# Side-chain swaps in a minibinder against Mucilaginibacter PhoB

The target was PhoB from Mucilaginibacter, the OmpR-family response regulator of the phosphate regulon.

Target sequence: MNKAINETLKKILILEDNQDILEILSEWLTTAGYEVAAYDTVTDIIALTEAQQPDLVLIDYLLGGINGGEYCAQLKKHRTTGHIPVIMLSAHQRVIDSLGHYGWDAFVAKPFDLEYLTKRIDSLISE

Starting minibinder sequence: SRLERTYKRGRRMFGRRHRDELHALRRVQAVGPGSPEYEDRLEKLREAYANAAQAQRLVERLAERLAAQ

This is the structural model for those sequences.
Amino acid sequence: MNKAINETLKKILILEDNQDILEILSEWLTTAGYEVAAYDTVTDIIALTEAQQPDLVLIDYLLGGINGGEYCAQLKKHRTTGHIPVIMLSAHQRVIDSLGHYGWDAFVAKPFDLEYLTKRIDSLISE
Amino acid sequence: SRLERTYKRGRRMFGRRHRDELHALRRVQAVGPGSPEYEDRLEKLREAYANAAQAQRLVERLAERLAAQ
């Protein structure tokens, strides 16, 4: 495929309710060469994802009392979004184990390292 | 720079989380392991420690990127 056809930056959609972490992630990934769409809440993850057309979605597992894994499951089941890689950020492995697998492509444990997270993103977008 | 601003945000976040950790520690020390409140306060301390650790890790990586400019 001719590289010149794809002139836009790869785009990451971030769902994270902690404003400090959201801003830090946004800046870090922007300087790493990504376009970033960052949200601290969402009412309709499918509509948002269709509007944003991201190349990867990054979801905090616990979004202010809502299970972010449910958002991942919705994305994976929907025909227009099911192909988009999803990384889950999680504070605790035990929560992941007890709630089952929601179809995510990768999981990153908190406390996470920014460089490690970026490498996981690069890998999934490049596949 | 945006990176400098983000680093300062990270430093402020770490400051808040570190104060929370110190507060949680004092609450554990106030009752000791024989108290009925001890386990609950210890769990709060673990949470505060984890939050401070996350902030620290973010700040360390931001600082490294700044130093590389």

All structures and outcomes here were computed, and only experiments could confirm them.

Mutant 1. The swap T6R scored far below the starting design, which served as the first reference. On helix 1 of the binder, T6 had rested against the target's I24 and E27. With arginine there, the binder could not be placed reliably. A nearby glutamate might seem to invite a positive charge, but the site may have had too little room for so long a side chain.

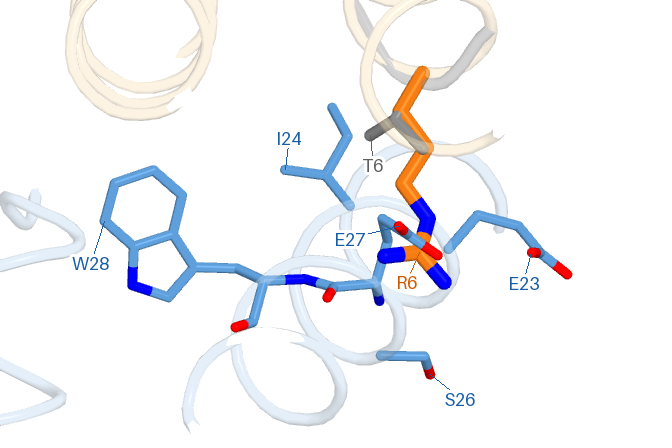
T6R laid onto the earlier design's pose, with the old side chain in gray, the new one in orange, and target residues E23, I24, S26, E27 and W28 in blue. The close-ups each come from a single predicted structure, whose polar contacts are dashed; the description keeps to bonds found in a majority of the models.

Mutant 2. Q54I, on helix 2, also fell far below the reference. The glutamine had lain against the target's P111 and F112 and formed a hydrogen bond to the F112 backbone. The mutant gave no dependable model of the complex. An isoleucine side chain cannot make that bond, which this version of the binder may have needed.

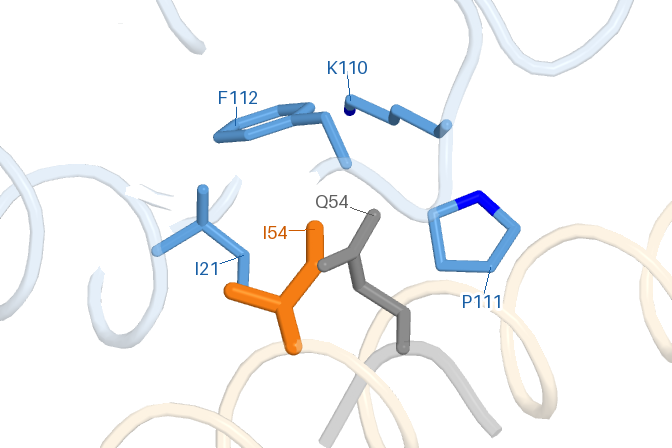
Q54I beside target residues I21, K110, P111 and F112.

Mutant 3. With R61L, the design scored far below the reference. R61 on helix 2 had contacted the target's W28, L114 and E115 while forming a salt bridge with D113. Leucine offered nonpolar surface but no charge, and the binder's placement became uncertain, perhaps because the starting interface leaned heavily on that bridge.

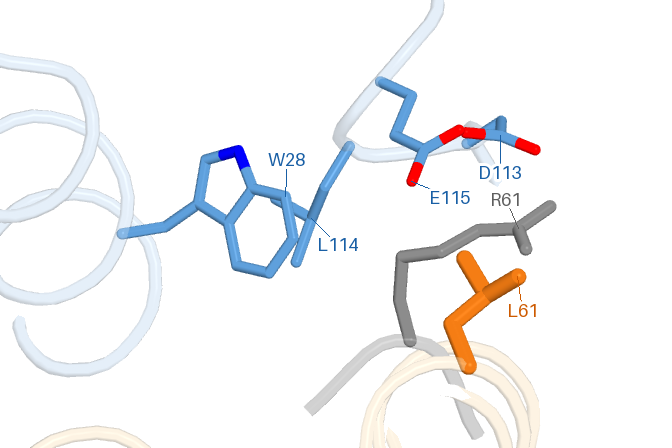
R61L with the target's W28, D113, L114 and E115.

Mutant 4. Q54K landed far below the reference as well. Lysine is long and polar like glutamine, but it replaced the neutral amide that had bonded to the target's F112 backbone with a charged group. Repulsion from the target's nearby K110 was one possible cause, though there was no trustworthy structure to check it against.

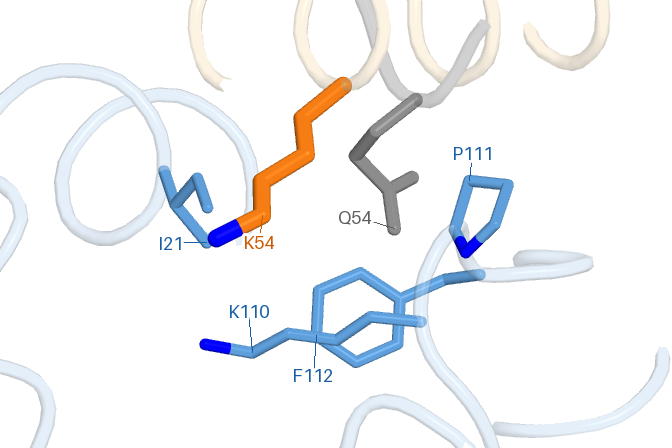
Q54K near target residues I21, K110, P111 and F112.

Mutant 5. L58F scored above the reference. On helix 2, L58 had sat against a hydrophobic patch formed by the target's I24, F112 and L114. Phenylalanine kept those partners and also reached I21, suggesting that the larger ring covered the patch more fully. The gain came even though the binder's R57 stopped resting against the target's F112 and D113. This mutant became the reference.

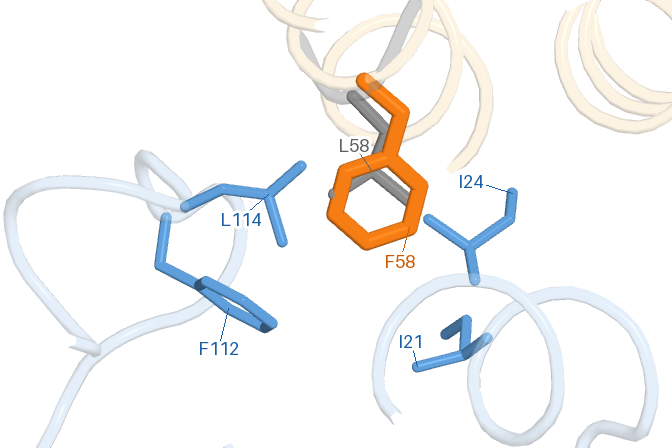
L58F among target residues I21, I24, F112 and L114.

Mutant 6. R57D dropped the design far below the new reference. R57 on helix 2 had leaned on the target's P111, and with aspartate no reliable arrangement emerged. The swap put a negative charge near the target's D113, so repulsion was a plausible cause.

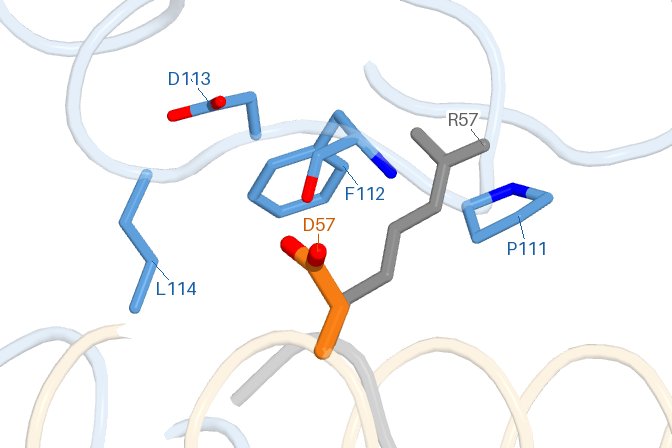
R57D with target residues P111, F112, D113 and L114.

Mutant 7. R2Y came in below the reference. Near the start of helix 1, R2 had formed a salt bridge with the target's E27, whereas tyrosine only grazed the target's T31. The binder's T6 exchanged its packing against E27 for a hydrogen bond, which apparently did not make up for the missing charge pair.

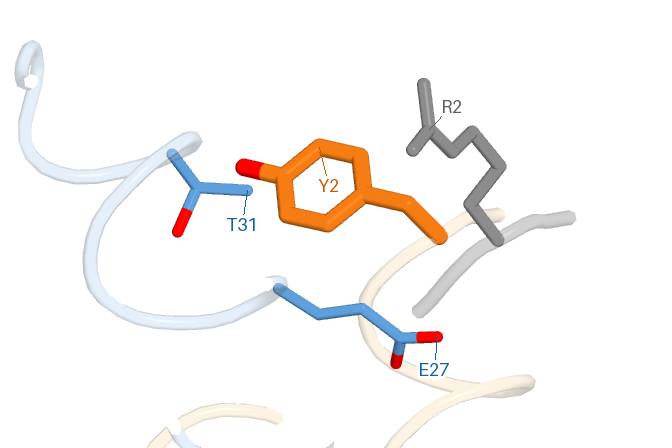
R2Y beside the target's E27 and T31.

Mutant 8. For R65I, late in helix 2, the result was far below the reference. Both side chains lay against the target's W28, so the local contact did not explain the drop. Elsewhere, the binder's R61 lost contact with W28 and its R2 lost the salt bridge to the target's E27, although its R57 gained a bridge to the target's D113. The cost may have come from this wider rearrangement.

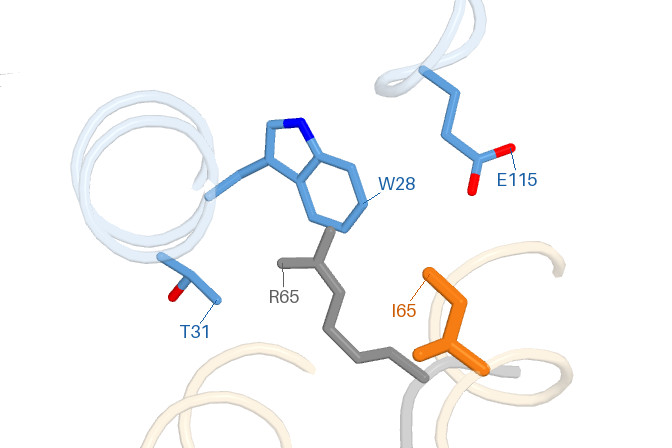
R65I near target residues W28, T31 and E115.

Mutant 9. R61L, this time in the design carrying F58, scored below the reference. Leucine preserved the contacts with the target's W28, L114 and E115 but gave up the salt bridge to D113, which pointed to the charge as the missing contribution. The penalty was milder than in mutant 3, possibly because the binder's F58 helped hold the helix in place.

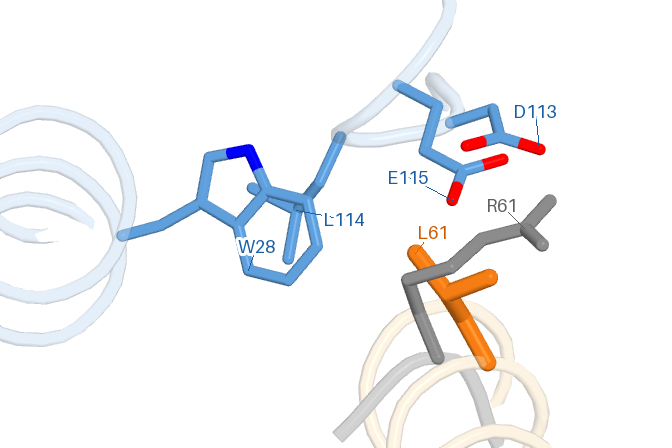
R61L alongside target residues W28, D113, L114 and E115.

Mutant 10. Q54D finished far below the reference. The binder's Q54 had still been touching the target's P111 and F112 and bonding to the F112 backbone, and the mutant could not be positioned with confidence. Aspartate is shorter, charged and lacks the amide's hydrogen-bond donor, so it probably suited neither the backbone nor the nonpolar side chains around it.

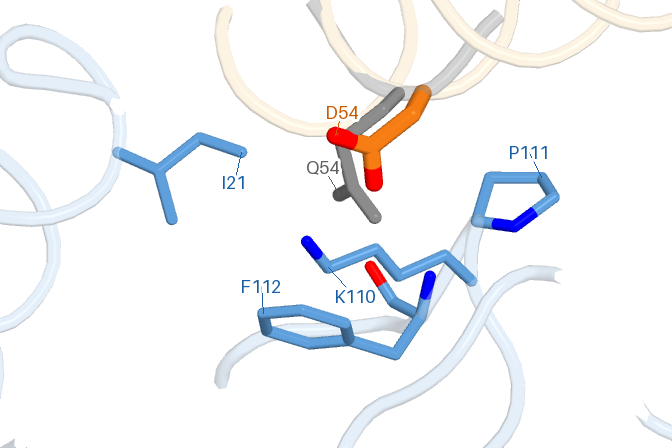
Q54D laid onto the earlier design's pose, with target residues I21, K110, P111 and F112.

Mutant 11. R57N scored far above the reference. Where arginine had simply leaned on the target's P111, asparagine settled against D113 and hydrogen-bonded to both that residue and the L114 backbone. A short, neutral amide seemed well matched to these polar groups. The binder also gained hydrogen bonds from its L3 backbone to the target's E27 and from its R65 to the target's W28 backbone, while its L62 moved from the target's W28 to I24. L58F+R57N became the reference.

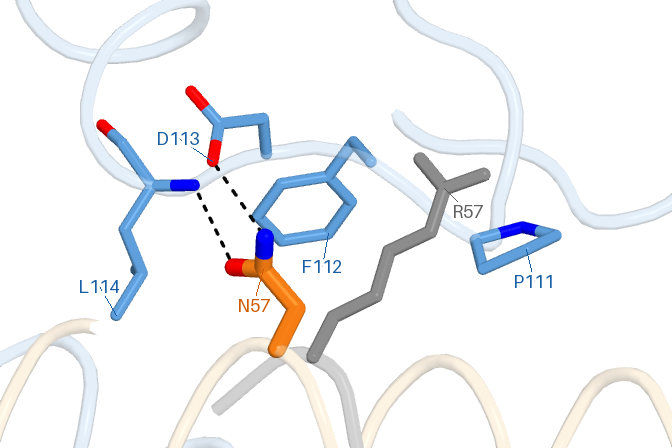
R57N beside the target's P111, F112, D113 and L114.

Mutant 12. R17T placed below the updated reference. R17 on helix 1 had only brushed the target's N18 and I21, and threonine made no lasting contact. So faint a touch hardly explained the result. The loss of the bond between binder L3 and target E27, and of the contact between binder L62 and target I24, may have contributed.

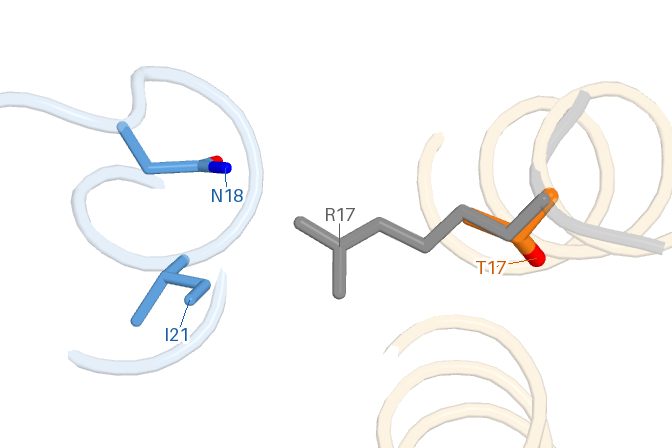
R17T with target residues N18 and I21.

Mutant 13. A53P sent the design far below the reference. A53 had fitted against the target's P111 from within helix 2, and the proline version yielded no credible complex. Proline lacks the backbone NH needed for helical hydrogen bonding, so it probably distorted the stretch carrying the binder's Q54, N57 and F58.

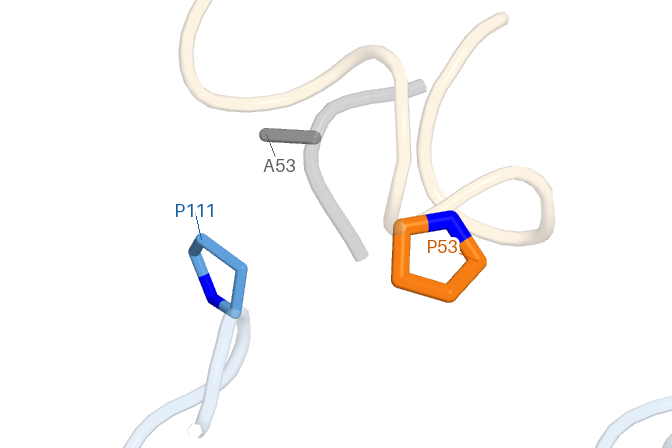
A53P laid onto the earlier design's pose, next to the target's P111.

Mutant 14. N57K scored below the reference. Lysine lay against the target's P111 and F112, much as the original arginine had, and gave up asparagine's hydrogen bonds to D113 and the L114 backbone. A new salt bridge between binder R65 and target E115 did not rescue it. Even beside an aspartate, hydrogen-bond geometry appeared to matter more here than positive charge.

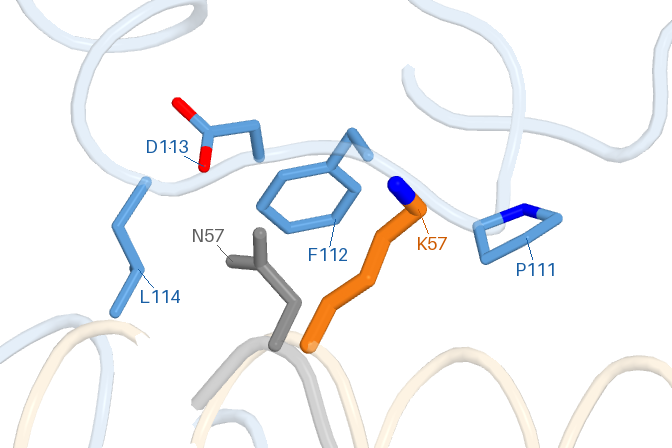
N57K near target residues P111, F112, D113 and L114.

Mutant 15. The charge reversal R65E ended far below the reference. R65 had rested on the target's W28 and T31, with hydrogen bonds to the W28 backbone and to T31. Glutamate still touched W28, but it lost those bonds and brought a negative charge close to the target's E115. The bond from binder N57 to target D113 also disappeared. Repulsion and lost hydrogen bonding likely acted together.

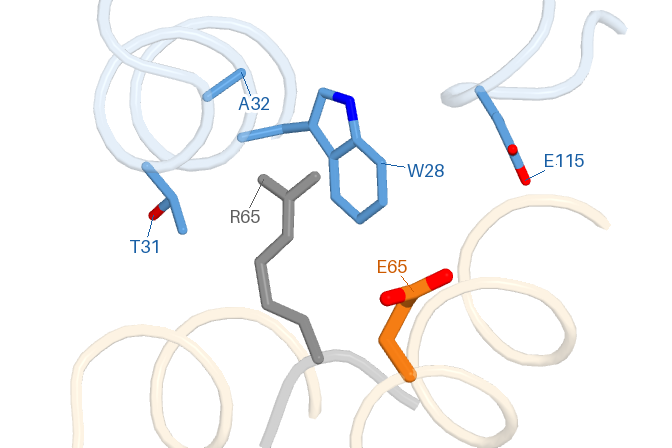
R65E with the target's W28, T31, A32 and E115.

Mutant 16. R9F likewise scored far below the reference. From helix 1, R9 had stretched along the target's D20 and E23 and formed a salt bridge with D20. Phenylalanine left the binder without a well-defined position, presumably because a nonpolar ring was a poor partner for this acidic surface.

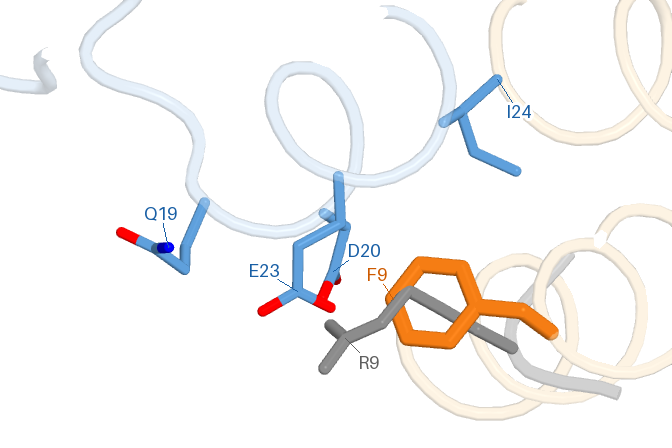
R9F beside target residues Q19, D20, E23 and I24.

Mutant 17. Q54I, now added to L58F+R57N, scored above the reference. Isoleucine gave up the hydrogen bond to the target's F112 backbone, but it stayed against P111 and F112 and added I21 and K110. The binder shifted on the target: its R9 traded a salt bridge with the target's D20 for bridges with E23 and E27, and its T6 left the target's I24. The same swap had fared very badly in mutant 2. One reading was that F58 and N57 now anchored helix 2 well enough for nonpolar contact to replace the bond, although their separate roles were not tested. This mutant became the reference.

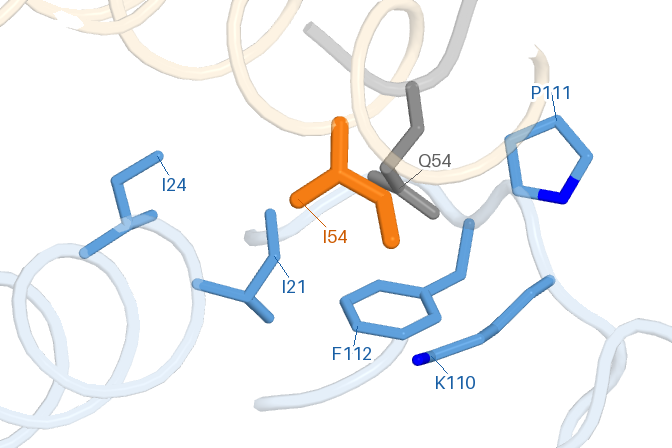
Q54I among target residues I21, I24, K110, P111 and F112.

Mutant 18. R16Q came out below that reference. R16 on helix 1 had formed a salt bridge with the target's D20, which the shorter, neutral glutamine scarcely reached. Farther away, binder E43 gained a hydrogen bond to target H92, while binder E47 lost both its bridge to target K110 and its unfavorable closeness to target D60. The missing charge pair at D20 was the simplest explanation.

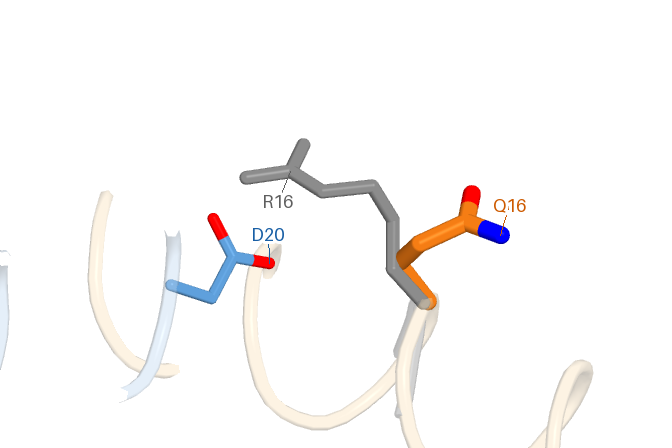
R16Q next to the target's D20.

The best design overall was mutant 17, Q54I+R57N+L58F, which scored far above the start and had a confidently predicted interface.

Final sequence: SRLERTYKRGRRMFGRRHRDELHALRRVQAVGPGSPEYEDRLEKLREAYANAAIAQNFVERLAERLAAQ

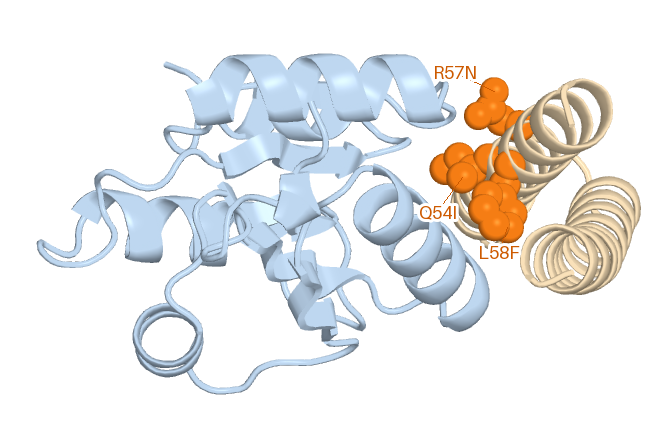
The whole final complex, with the target in pale blue, the binder in pale orange, and the side chains that differ from the start as orange spheres.

Against this target, the predictions favored a hydrophobic center on binder helix 2. An aromatic ring suited position 58, where phenylalanine finally lay against the target's I24, E27, W28 and L114. Isoleucine at binder position 54 covered the target's I21, K110, P111 and F112, but it was preferred to glutamine only once F58 and N57 were present. Beside it, the binder's small, helix-friendly A53 met the target's P111.

Around that center, the models favored specific polar partners. Binder position 57 did best with asparagine, which bonded to the target's D113 and L114 backbone. Arginine was preferred at binder position 61, where it paired with D113, and at 65, where it rested on the target's W28. On helix 1, the predictions favored arginines at positions 2, 9, 16 and 17 facing the target's acidic D20, E23 and E27, with a compact threonine at position 6.

The changes to avoid in the binder, according to these predictions, were replacing those arginines with uncharged residues, placing an acidic side chain at 57 or 65, putting either charge at 54, introducing a long arginine at 6, and interrupting helix 2 with proline at 53.